# Varying an antibody Fv against a Flavobacterium DUF4142 protein

The target is a DUF4142 domain-containing protein from Flavobacterium, possibly a single domain of it, and the binder is an antibody Fv. All structures and binding outcomes here come from computed models of the complex, not from measurement.

Target sequence: MKKIFALLTLFFAFTMNVSAQDKGNVNELAKADIALLGKTVKLTAQDQTNLTALFAKKHEVLSTPNLSEERKKVVIKSIDAKLRATLSSENMAKVDANPELLKQLTQH

Starting design: VH: EVQLVQSGAEVKKPGSSVKVSCKASGYTFTRYYLHWVRQAPGQGLEWIGEIHAGNGNTNYNQKFKDRATLTVDKSTSTAYMELSSLRSEDTAVYYCARWTYIRDDGGVLDIWGQGTLVTVSS VL: DIQMTQSPSSVSASVGDRVTITCKASQGISNYLAWYQQKPGKSPKLLIYAARNLQSGVPSRFSDSGSGTDFTLTISSLQPEDFATYFCQQYYGLPETFGGGTKVEIK

The two are predicted to dock like this:
């Protein structure tokens, strides 16, 4: 009885968080991308602003229901290109030396 | 000035291969995709594929995937398109073009090479 | 693949005429469409992309409109230098695909 009640209480809290997270999630995912990138490169305040908008757009588009592989490839290219246009050559070289980071930033 | 300068016209026999070069200048070569597009005489444009000049990633039109090979030489800022097993219907002008990001989640072909005529005849 | 159907295949018009070229996509491509001009013996030149973004140096007489699957290029007052073939291109998905072209002839 008491153990079942504790499990139900935890389940309700989980479902509420999932619902709220779905509606606001792209901004939180963009902040995570910025934090991850910041482990490898130093970002200016302007870089953080521009890249937050970029990564939020990435997560919005990648969450599209029934996104085709053909469309996904175009989106990945566009995110990669904008990232390269935003970062200095020095910082982009550091990101290019870390293929798993680049994959995470552009594809997920 | 941003330029893409392609190799000269070629005449090939059926069954052979051709390798067209595209030398970039005036921009950071390794930051951009290059696309290859062909135009048969009196016809429209047909996309062959693309390559990222920095990491070598490619995407091919399925029509060409078994015969086309895209490569880059970063040291010379030059892209290459090789087409094998040539047929008469491969007679066309072959273009390289720089893909550049525009807003949102897309890009366009903003700078084109002058084109390379490849003629396949017996 | 997304097929692009362009019409008409050719048009003859006088200087000063309004010329309209249409392009239809086989599926929805949002606004990810570009227009190119190609003069005889030359490579294509980008004119317009994504809802009225004129490429640098392109005259304001060129405009586009459209939604979803139906797109239009308009030359509001045809000039002698506008003799060319015009292509649409979708950049929504891979492979990128082009319309068949419209040849504009000046009388």
């Amino acid at each position: 009885m008491k153990k079942i009640f504790a499990l139900l209480t935890l389940f309700f809290a989980f479902t509420m968080n999932v619902s709220a997270q779905d509606k606001g999630n792209v901004n939180e995912l963009a902040k995570a991308d910025i934090a991850l990138l910041g482990k490898t490169v130093k970002l200016t305040a302007q870089d953080q602003t521009n890249l937050t908008a970029l990564f939020a757009k990435k997560h919005e588009v990648l969450s599209t229901p029934n996104l085709s592989e053909e469309r996904k490839k175009v989106v990945i290219k566009s995110i990669d290109a904008k990232l390269r246009a935003t970062l200095s050559s020095e910082n982009m070289a550091k990101v290019d030396a870390n293929p798993e980071l680049l994959k995470q930033l552009t594809q997920h | 000035e941003v330029q893409l300068v392609q190799s000269g016209a070629e005449v090939k026999k059926p069954g052979s291969s051709v390798k067209v070069s595209c030398k970039a200048s005036g921009y950071t070569f390794t930051r951009y995709y290059l696309h290859w597009v062909r135009q048969a005489p009196g016809q429209g444009l047909e996309w062959i594929g693309e390559i990222h000049a920095g990491n070598g990633n490619t995407n091919y039109n399925q029509k060409f995937k078994d015969r086309a090979t895209l490569t880059v030489d970063k040291s010379t800022s030059t892209a290459y398109m090789e087409l094998s097993s040539l047929r008469s219907e491969d007679t066309a002008v072959y273009y390289c073009a720089r893909w550049t990001y525009i807003r949102d989640d897309g890009g366009v072909l903003d700078i084109w090479g002058q084109g390379t005529l490849v003629t396949v005849s017996s | 693949d997304i097929q692009m159907t362009q019409s008409p295949s050719s048009v003859s018009a006088s200087v000063g005429d309004r010329v309209t070229i249409t392009c239809k996509a086989s599926q929805g491509i949002s606004n990810y469409l570009a227009w190119y001009q190609q003069k005889p013996g030359k490579s294509p030149k980008l004119l317009i992309y994504a809802a009225r973004n004129l490429q640098s140096g392109v005259p304001s007489r060129f405009s586009d409109s459209g939604s979803g699957t139906d797109f239009t290029l308009t030359i509001s007052s045809l000039q002698p230098e506008d003799f060319a073939t015009y292509f649409c291109q979708q950049y929504y998905g891979l492979p990128e695909t082009f319309g068949g072209g419209t040849k504009v002839e000046i009388k």

Numbering is sequential along each chain, with no antibody scheme applied. Binder residues carry the label VH or VL, and unlabelled residues belong to the target.

The starting design sits along a largely helical stretch of the target, from Glu70 to Ser89. At one end, VL Tyr32, VL Tyr92 and VH Asp105 gather around Arg71, while VL Leu94 lies against Lys73 and Val74. In the middle, Lys77 forms salt bridges with VH Glu50 and VL Glu96 and is flanked by VH Tyr33 and VH Trp99. Further along, VH Tyr101 covers Ser78, Ala81 and Lys82, and VH His52 and VH Arg31 reach the region around Arg84.

## Design 1: VL L94K

VL L94K ranks about level with the starting design, which remains the running best. In CDR-L3, lysine keeps leucine's backbone hydrogen bond with Glu70 and its contact with Lys73 and Val74, probably because its long hydrocarbon stem can stand in for leucine. It also brings a positive charge close to Lys77. Gains elsewhere, including a salt bridge from VH Asp104 to Lys82, may offset that repulsion.

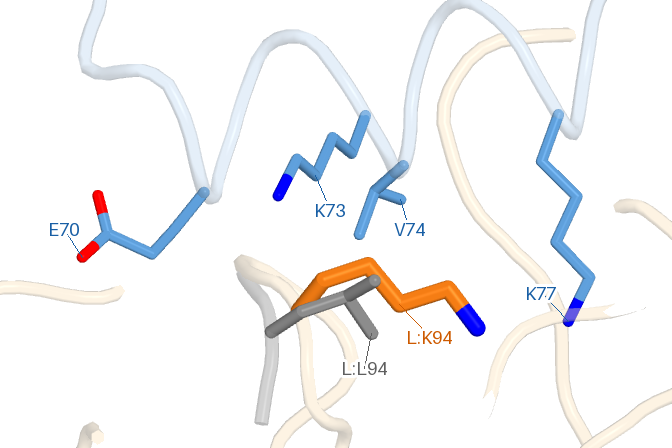
VL L94K beside Glu70, Lys73, Val74 and Lys77, with the old side chain gray, the new one orange and target residues blue. The close-ups each come from a single predicted structure, whose polar contacts are dashed; the text counts only contacts that most of the models share.

## Design 2: VH Y101F + VL Y32W

VH Y101F + VL Y32W is disfavored by the calculation and is dropped. The first mutation removes a hydroxyl from the CDR-H3 ring lying over Ser78, Ala81 and Lys82. The second puts a bulkier ring in CDR-L1, where tyrosine hydrogen-bonds to Arg71. This variant cannot be placed reliably on the target, so contacts cannot explain the result or single out either mutation.

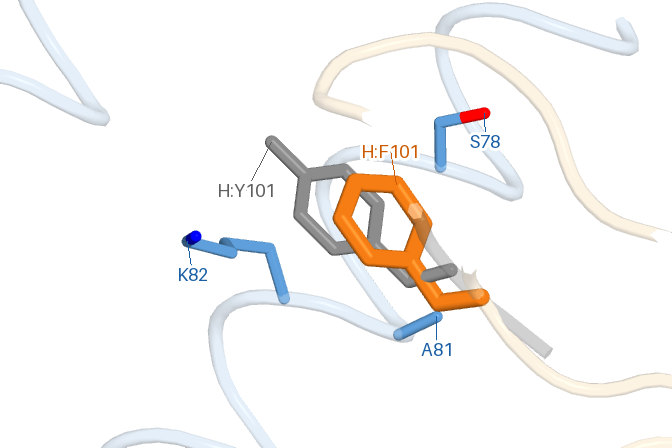
VH Y101F with target Ser78, Ala81 and Lys82.

## Design 3: VL G93S

VL G93S is predicted to strengthen binding and becomes the running best. Glycine at this CDR-L3 position only grazes Glu70, Arg71 and Val74, whereas serine rests against Glu70 and Arg71. A small polar side chain plausibly fills spare room while suiting its charged neighbors. Elsewhere, VH Tyr101 gains contact with Ala85 and VH Asp104 with Leu54, although VH Asp105 loses its backbone hydrogen bond to Ser78.

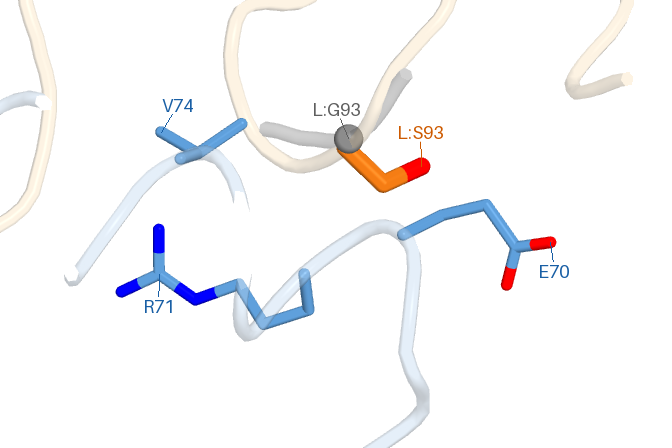
VL G93S with target Glu70, Arg71 and Val74.

## Design 4: VH Y101A + VH R103F

VH Y101A + VH R103F scores above the running best, and both CDR-H3 mutations are carried forward alongside VL G93S. Where the tyrosine touches Ala81, Lys82 and Ala85, alanine keeps only Lys82. The arginine merely brushes Lys57, and the phenylalanine is similarly distant from Ser78 and Lys82.

VH Asp105 gains contact with Val75, but VH Trp99 loses Ala81 and VL Tyr32 loses its hydrogen bond to Arg71. These contacts do not readily explain the improvement, and neither mutation can be credited alone.

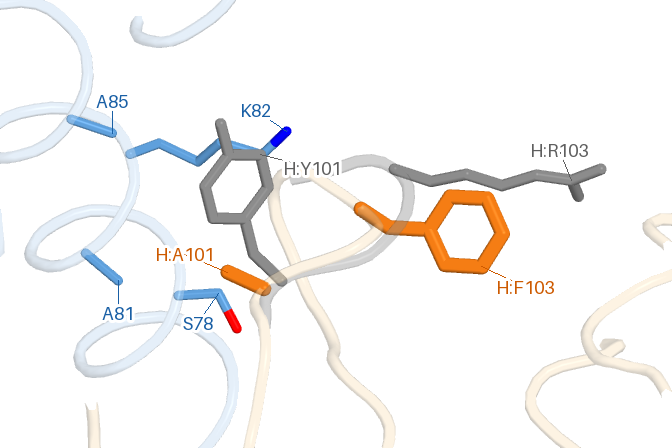
VH Y101A + VH R103F with target Ser78, Ala81, Lys82 and Ala85.

## Design 5: VH D105S

With VH D105S, the design is predicted to bind worse, so aspartate stays. In CDR-H3, the aspartate forms a salt bridge with Arg71 and nestles against Val61, Arg71 and Val75. Serine still hydrogen-bonds to Arg71 through both backbone and side chain, but gives up the charge and the packing. Either loss could matter in this basic neighborhood.

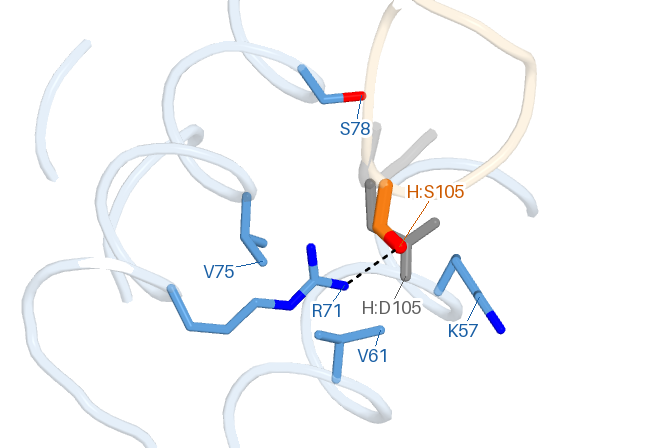
VH D105S with target Lys57, Val61, Arg71, Val75 and Ser78.

## Design 6: VH Y33N

VH Y33N ranks far worse than the running best and is set aside. Both residues touch Lys77 from CDR-H1, but a small amide probably cannot replace the broad face that an aromatic ring offers to a lysine stem. There are distant losses too: VL Ser93 parts from Arg71, and VL Leu94 loses its backbone hydrogen bond with Glu70. The tyrosine may therefore help seat the whole Fv.

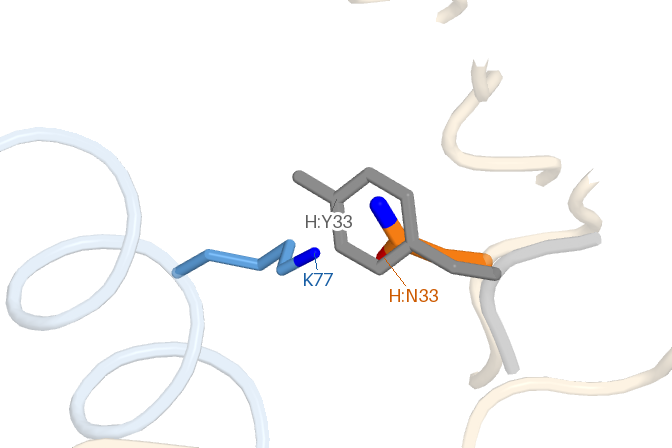
VH Y33N with target Lys77.

## Design 7: VH H52N

The calculation strongly favors VH H52N, which joins the running best. Going into this design, the CDR-H2 histidine makes only glancing contact with Arg84. Asparagine hydrogen-bonds to both Asp80 and Arg84. Its compact amide has a donor and an acceptor, a likely match for neighboring acidic and basic side chains.

Around it, VH Tyr33 gains contact with Asp80, VH Asn55 bonds to Asp96, and VH Arg31 trades a hydrogen bond to Ser89 for one to the Leu87 backbone.

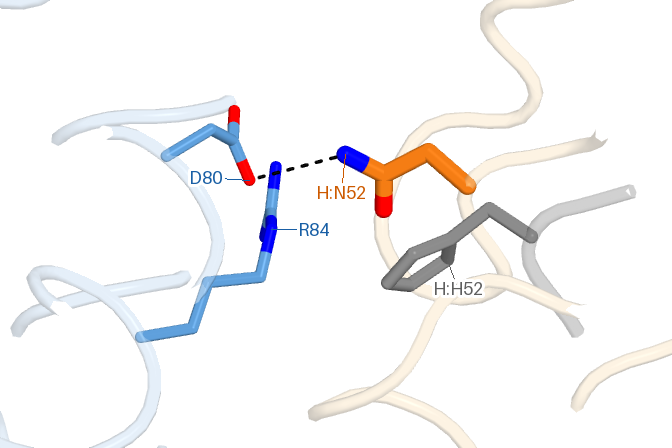
VH H52N with target Asp80 and Arg84.

## Design 8: VH W99S

VH W99S is predicted to weaken binding sharply and is not kept. Tryptophan in CDR-H3 presses against Lys77 and Ser78, while serine makes no consistent contact with the target. Removing the large ring probably leaves a central gap and unsettles the loop. In keeping with that, VH Ala101 loses Lys82 and VH Asp104 loses Leu54 and Lys57, though VH Phe103 now meets Ser78.

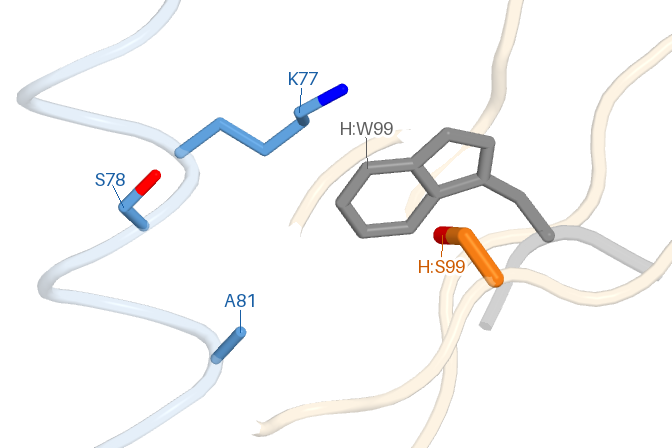
VH W99S with target Lys77, Ser78 and Ala81.

## Design 9: VH N52Y + VH D105E

VH N52Y + VH D105E scores far below the running best, and the pair is discarded. Tyrosine leans on Arg84 without asparagine's hydrogen bonds, and the links from VH Tyr33 to Asp80 and VH Asn55 to Asp96 disappear. Glutamate keeps the backbone hydrogen bond to Arg71 but exchanges the salt bridge for contact with Lys57 and Val61. This design alone cannot separate the two effects.

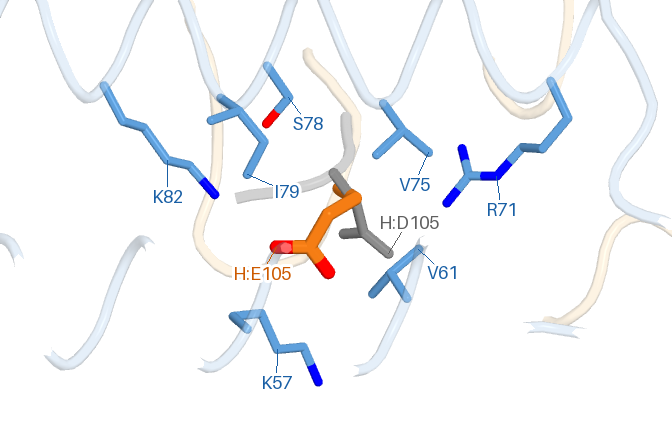
VH D105E with target Lys57, Val61, Arg71, Val75, Ser78, Ile79 and Lys82.

## Design 10: VH R31T

VH R31T is strongly disfavored by the calculation, so arginine is retained. From CDR-H1, arginine hydrogen-bonds to the backbone of Ala85 and Leu87, where the target helix gives way to a loop. Threonine lies against Arg84 instead and seems too short to make those bonds. Helix ends often expose backbone carbonyls, which suit a long, positively charged donor.

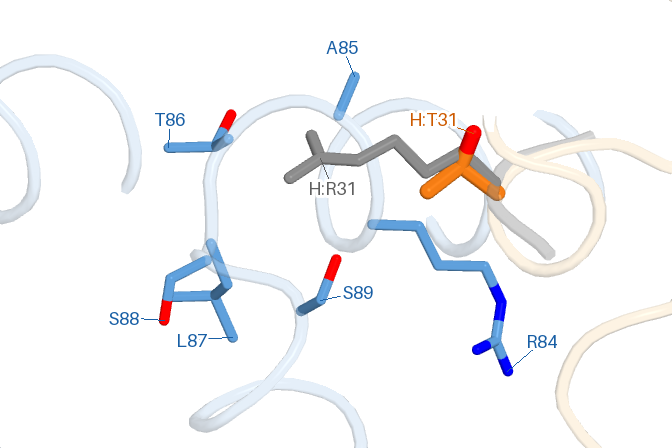
VH R31T with target Arg84, Ala85, Thr86, Leu87, Ser88 and Ser89.

## Design 11: VL Y32F

VL Y32F leaves predicted binding essentially unchanged and is not adopted. Both rings rest against Arg71. The tyrosine makes no hydrogen bond to that residue in the running best, which may be why its hydroxyl is dispensable.

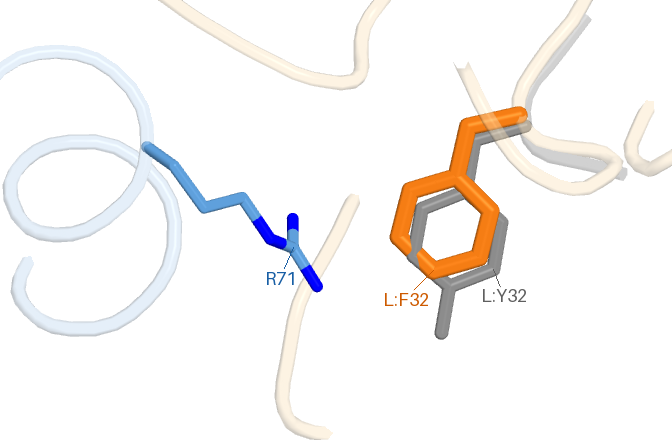
VL Y32F with target Arg71.

## Design 12: VH N59Q

VH N59Q scores on a par with the running best, which stays in place. Asparagine in CDR-H2 hardly reaches Lys73, whereas the longer glutamine touches it and forms a hydrogen bond. A bond between flexible polar side chains may gain little over their interactions with water.

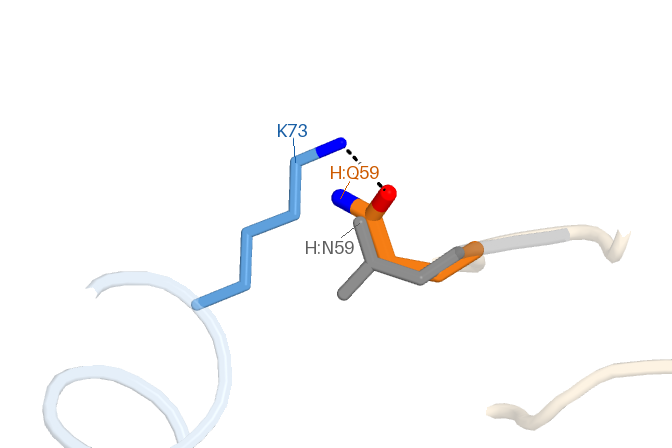
VH N59Q with target Lys73.

## Design 13: VH D105E

On its own, VH D105E ranks about the same as the running best and is not carried forward. Glutamate loses the Arg71 salt bridge but keeps the backbone hydrogen bond and spreads across Lys57, Val61 and Val75. That salt bridge thus appears replaceable when negative charge and packing remain, as they do not with serine. The result also points to VH N52Y as the likely main liability in design 9.

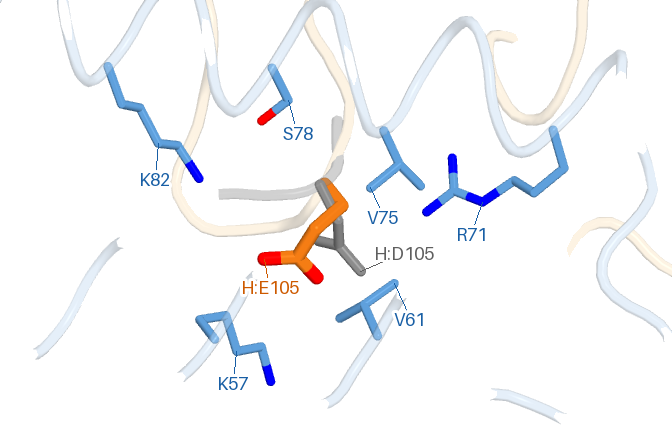
VH D105E with target Lys57, Val61, Arg71, Val75, Ser78 and Lys82.

## Design 14: VH R31K

The calculation neither favors nor disfavors VH R31K, and arginine stays. Lysine loses the hydrogen bond to the Ala85 backbone but preserves the one to Leu87. Set beside the threonine result, this suggests that the position needs a long, basic side chain able to reach the loop.

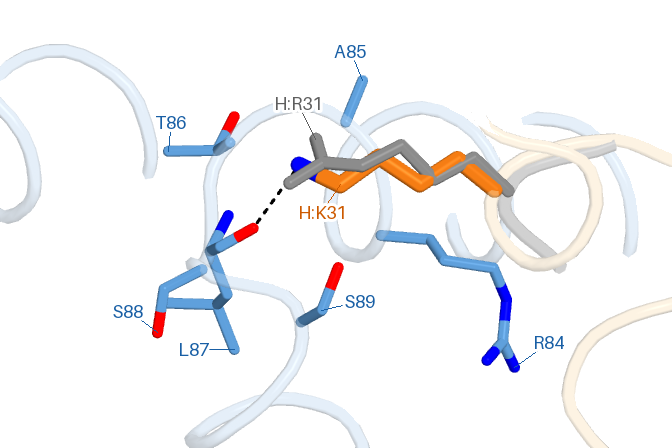
VH R31K with target Arg84, Ala85, Thr86, Leu87, Ser88 and Ser89.

## Design 15: VL L94D

VL L94D is predicted to bind about as well as the running best, so leucine remains. Aspartate gives up Val74, touches Glu70 and Lys73, and forms a salt bridge with Lys73. Leucine, lysine and aspartate all keep the backbone hydrogen bond with Glu70, which may explain why such different side chains are tolerated.

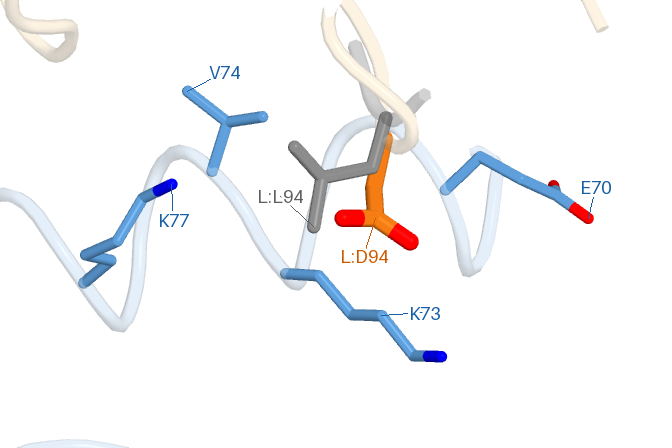
VL L94D with target Glu70, Lys73, Val74 and Lys77.

## Design 16: VH R31N + VH N52H

VH R31N + VH N52H ranks far worse, and neither mutation is kept. Like threonine, VH Asn31 settles against Arg84 and misses the backbone of Ala85 and Leu87. VH His52 hydrogen-bonds to Asp80 but only touches Arg84, while VH Tyr33 loses Asp80 and VH Asn55 loses its bond to Asp96. Designs 7 and 10 suggest that both mutations contribute, though their shares are unknown.

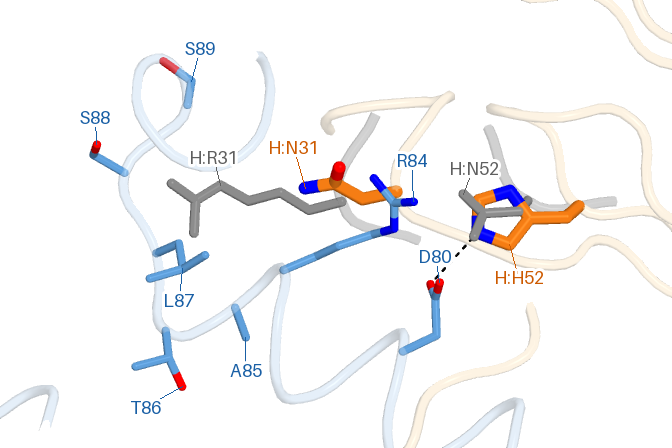
VH R31N + VH N52H with target Asp80, Arg84, Ala85, Thr86, Leu87, Ser88 and Ser89.

## The final design

The overall best is design 7, which carries VH H52N + VH Y101A + VH R103F + VL G93S. It ranks far better than the starting design, and its interface is predicted with confidence.

Final design: VH: EVQLVQSGAEVKKPGSSVKVSCKASGYTFTRYYLHWVRQAPGQGLEWIGEINAGNGNTNYNQKFKDRATLTVDKSTSTAYMELSSLRSEDTAVYYCARWTAIFDDGGVLDIWGQGTLVTVSS VL: DIQMTQSPSSVSASVGDRVTITCKASQGISNYLAWYQQKPGKSPKLLIYAARNLQSGVPSRFSDSGSGTDFTLTISSLQPEDFATYFCQQYYSLPETFGGGTKVEIK

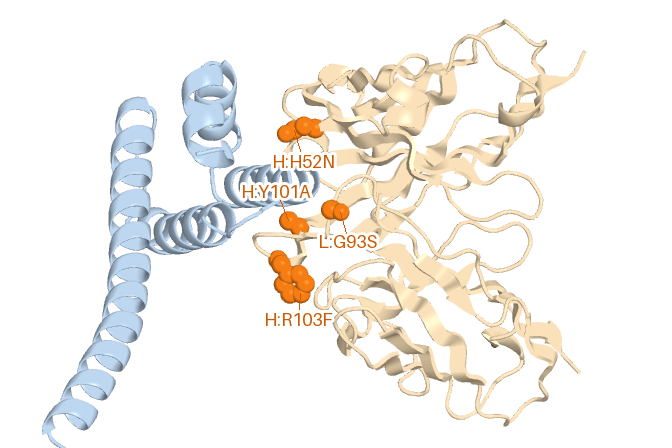
The whole final complex, with the target pale blue, the binder pale orange and the side chains that differ from the start as orange spheres.

## What this target wants from a binder

At the center, the predictions favor large aromatic side chains at VH 33 and VH 99, against Lys77. VH Glu50 and VL Glu96 pair with that lysine's charge, though neither is varied here. Toward the helix end, the models prefer asparagine at VH 52 to bridge Asp80 and Arg84, and arginine or lysine at VH 31 to reach the Leu87 backbone.

Around Arg71, they favor serine over glycine at VL 93 and an acidic residue at VH 105, with either tyrosine or phenylalanine at VL 32. VH Ala101 and VH Phe103 are favored as a pair. VL 94 and VH 59 tolerate the mutations tried, but new polar bonds to Lys73 bring no predicted gain.

The predictions argue against shrinking the central aromatics, shortening VH 31, placing a ring at VH 52 or replacing the acid at VH 105 with serine.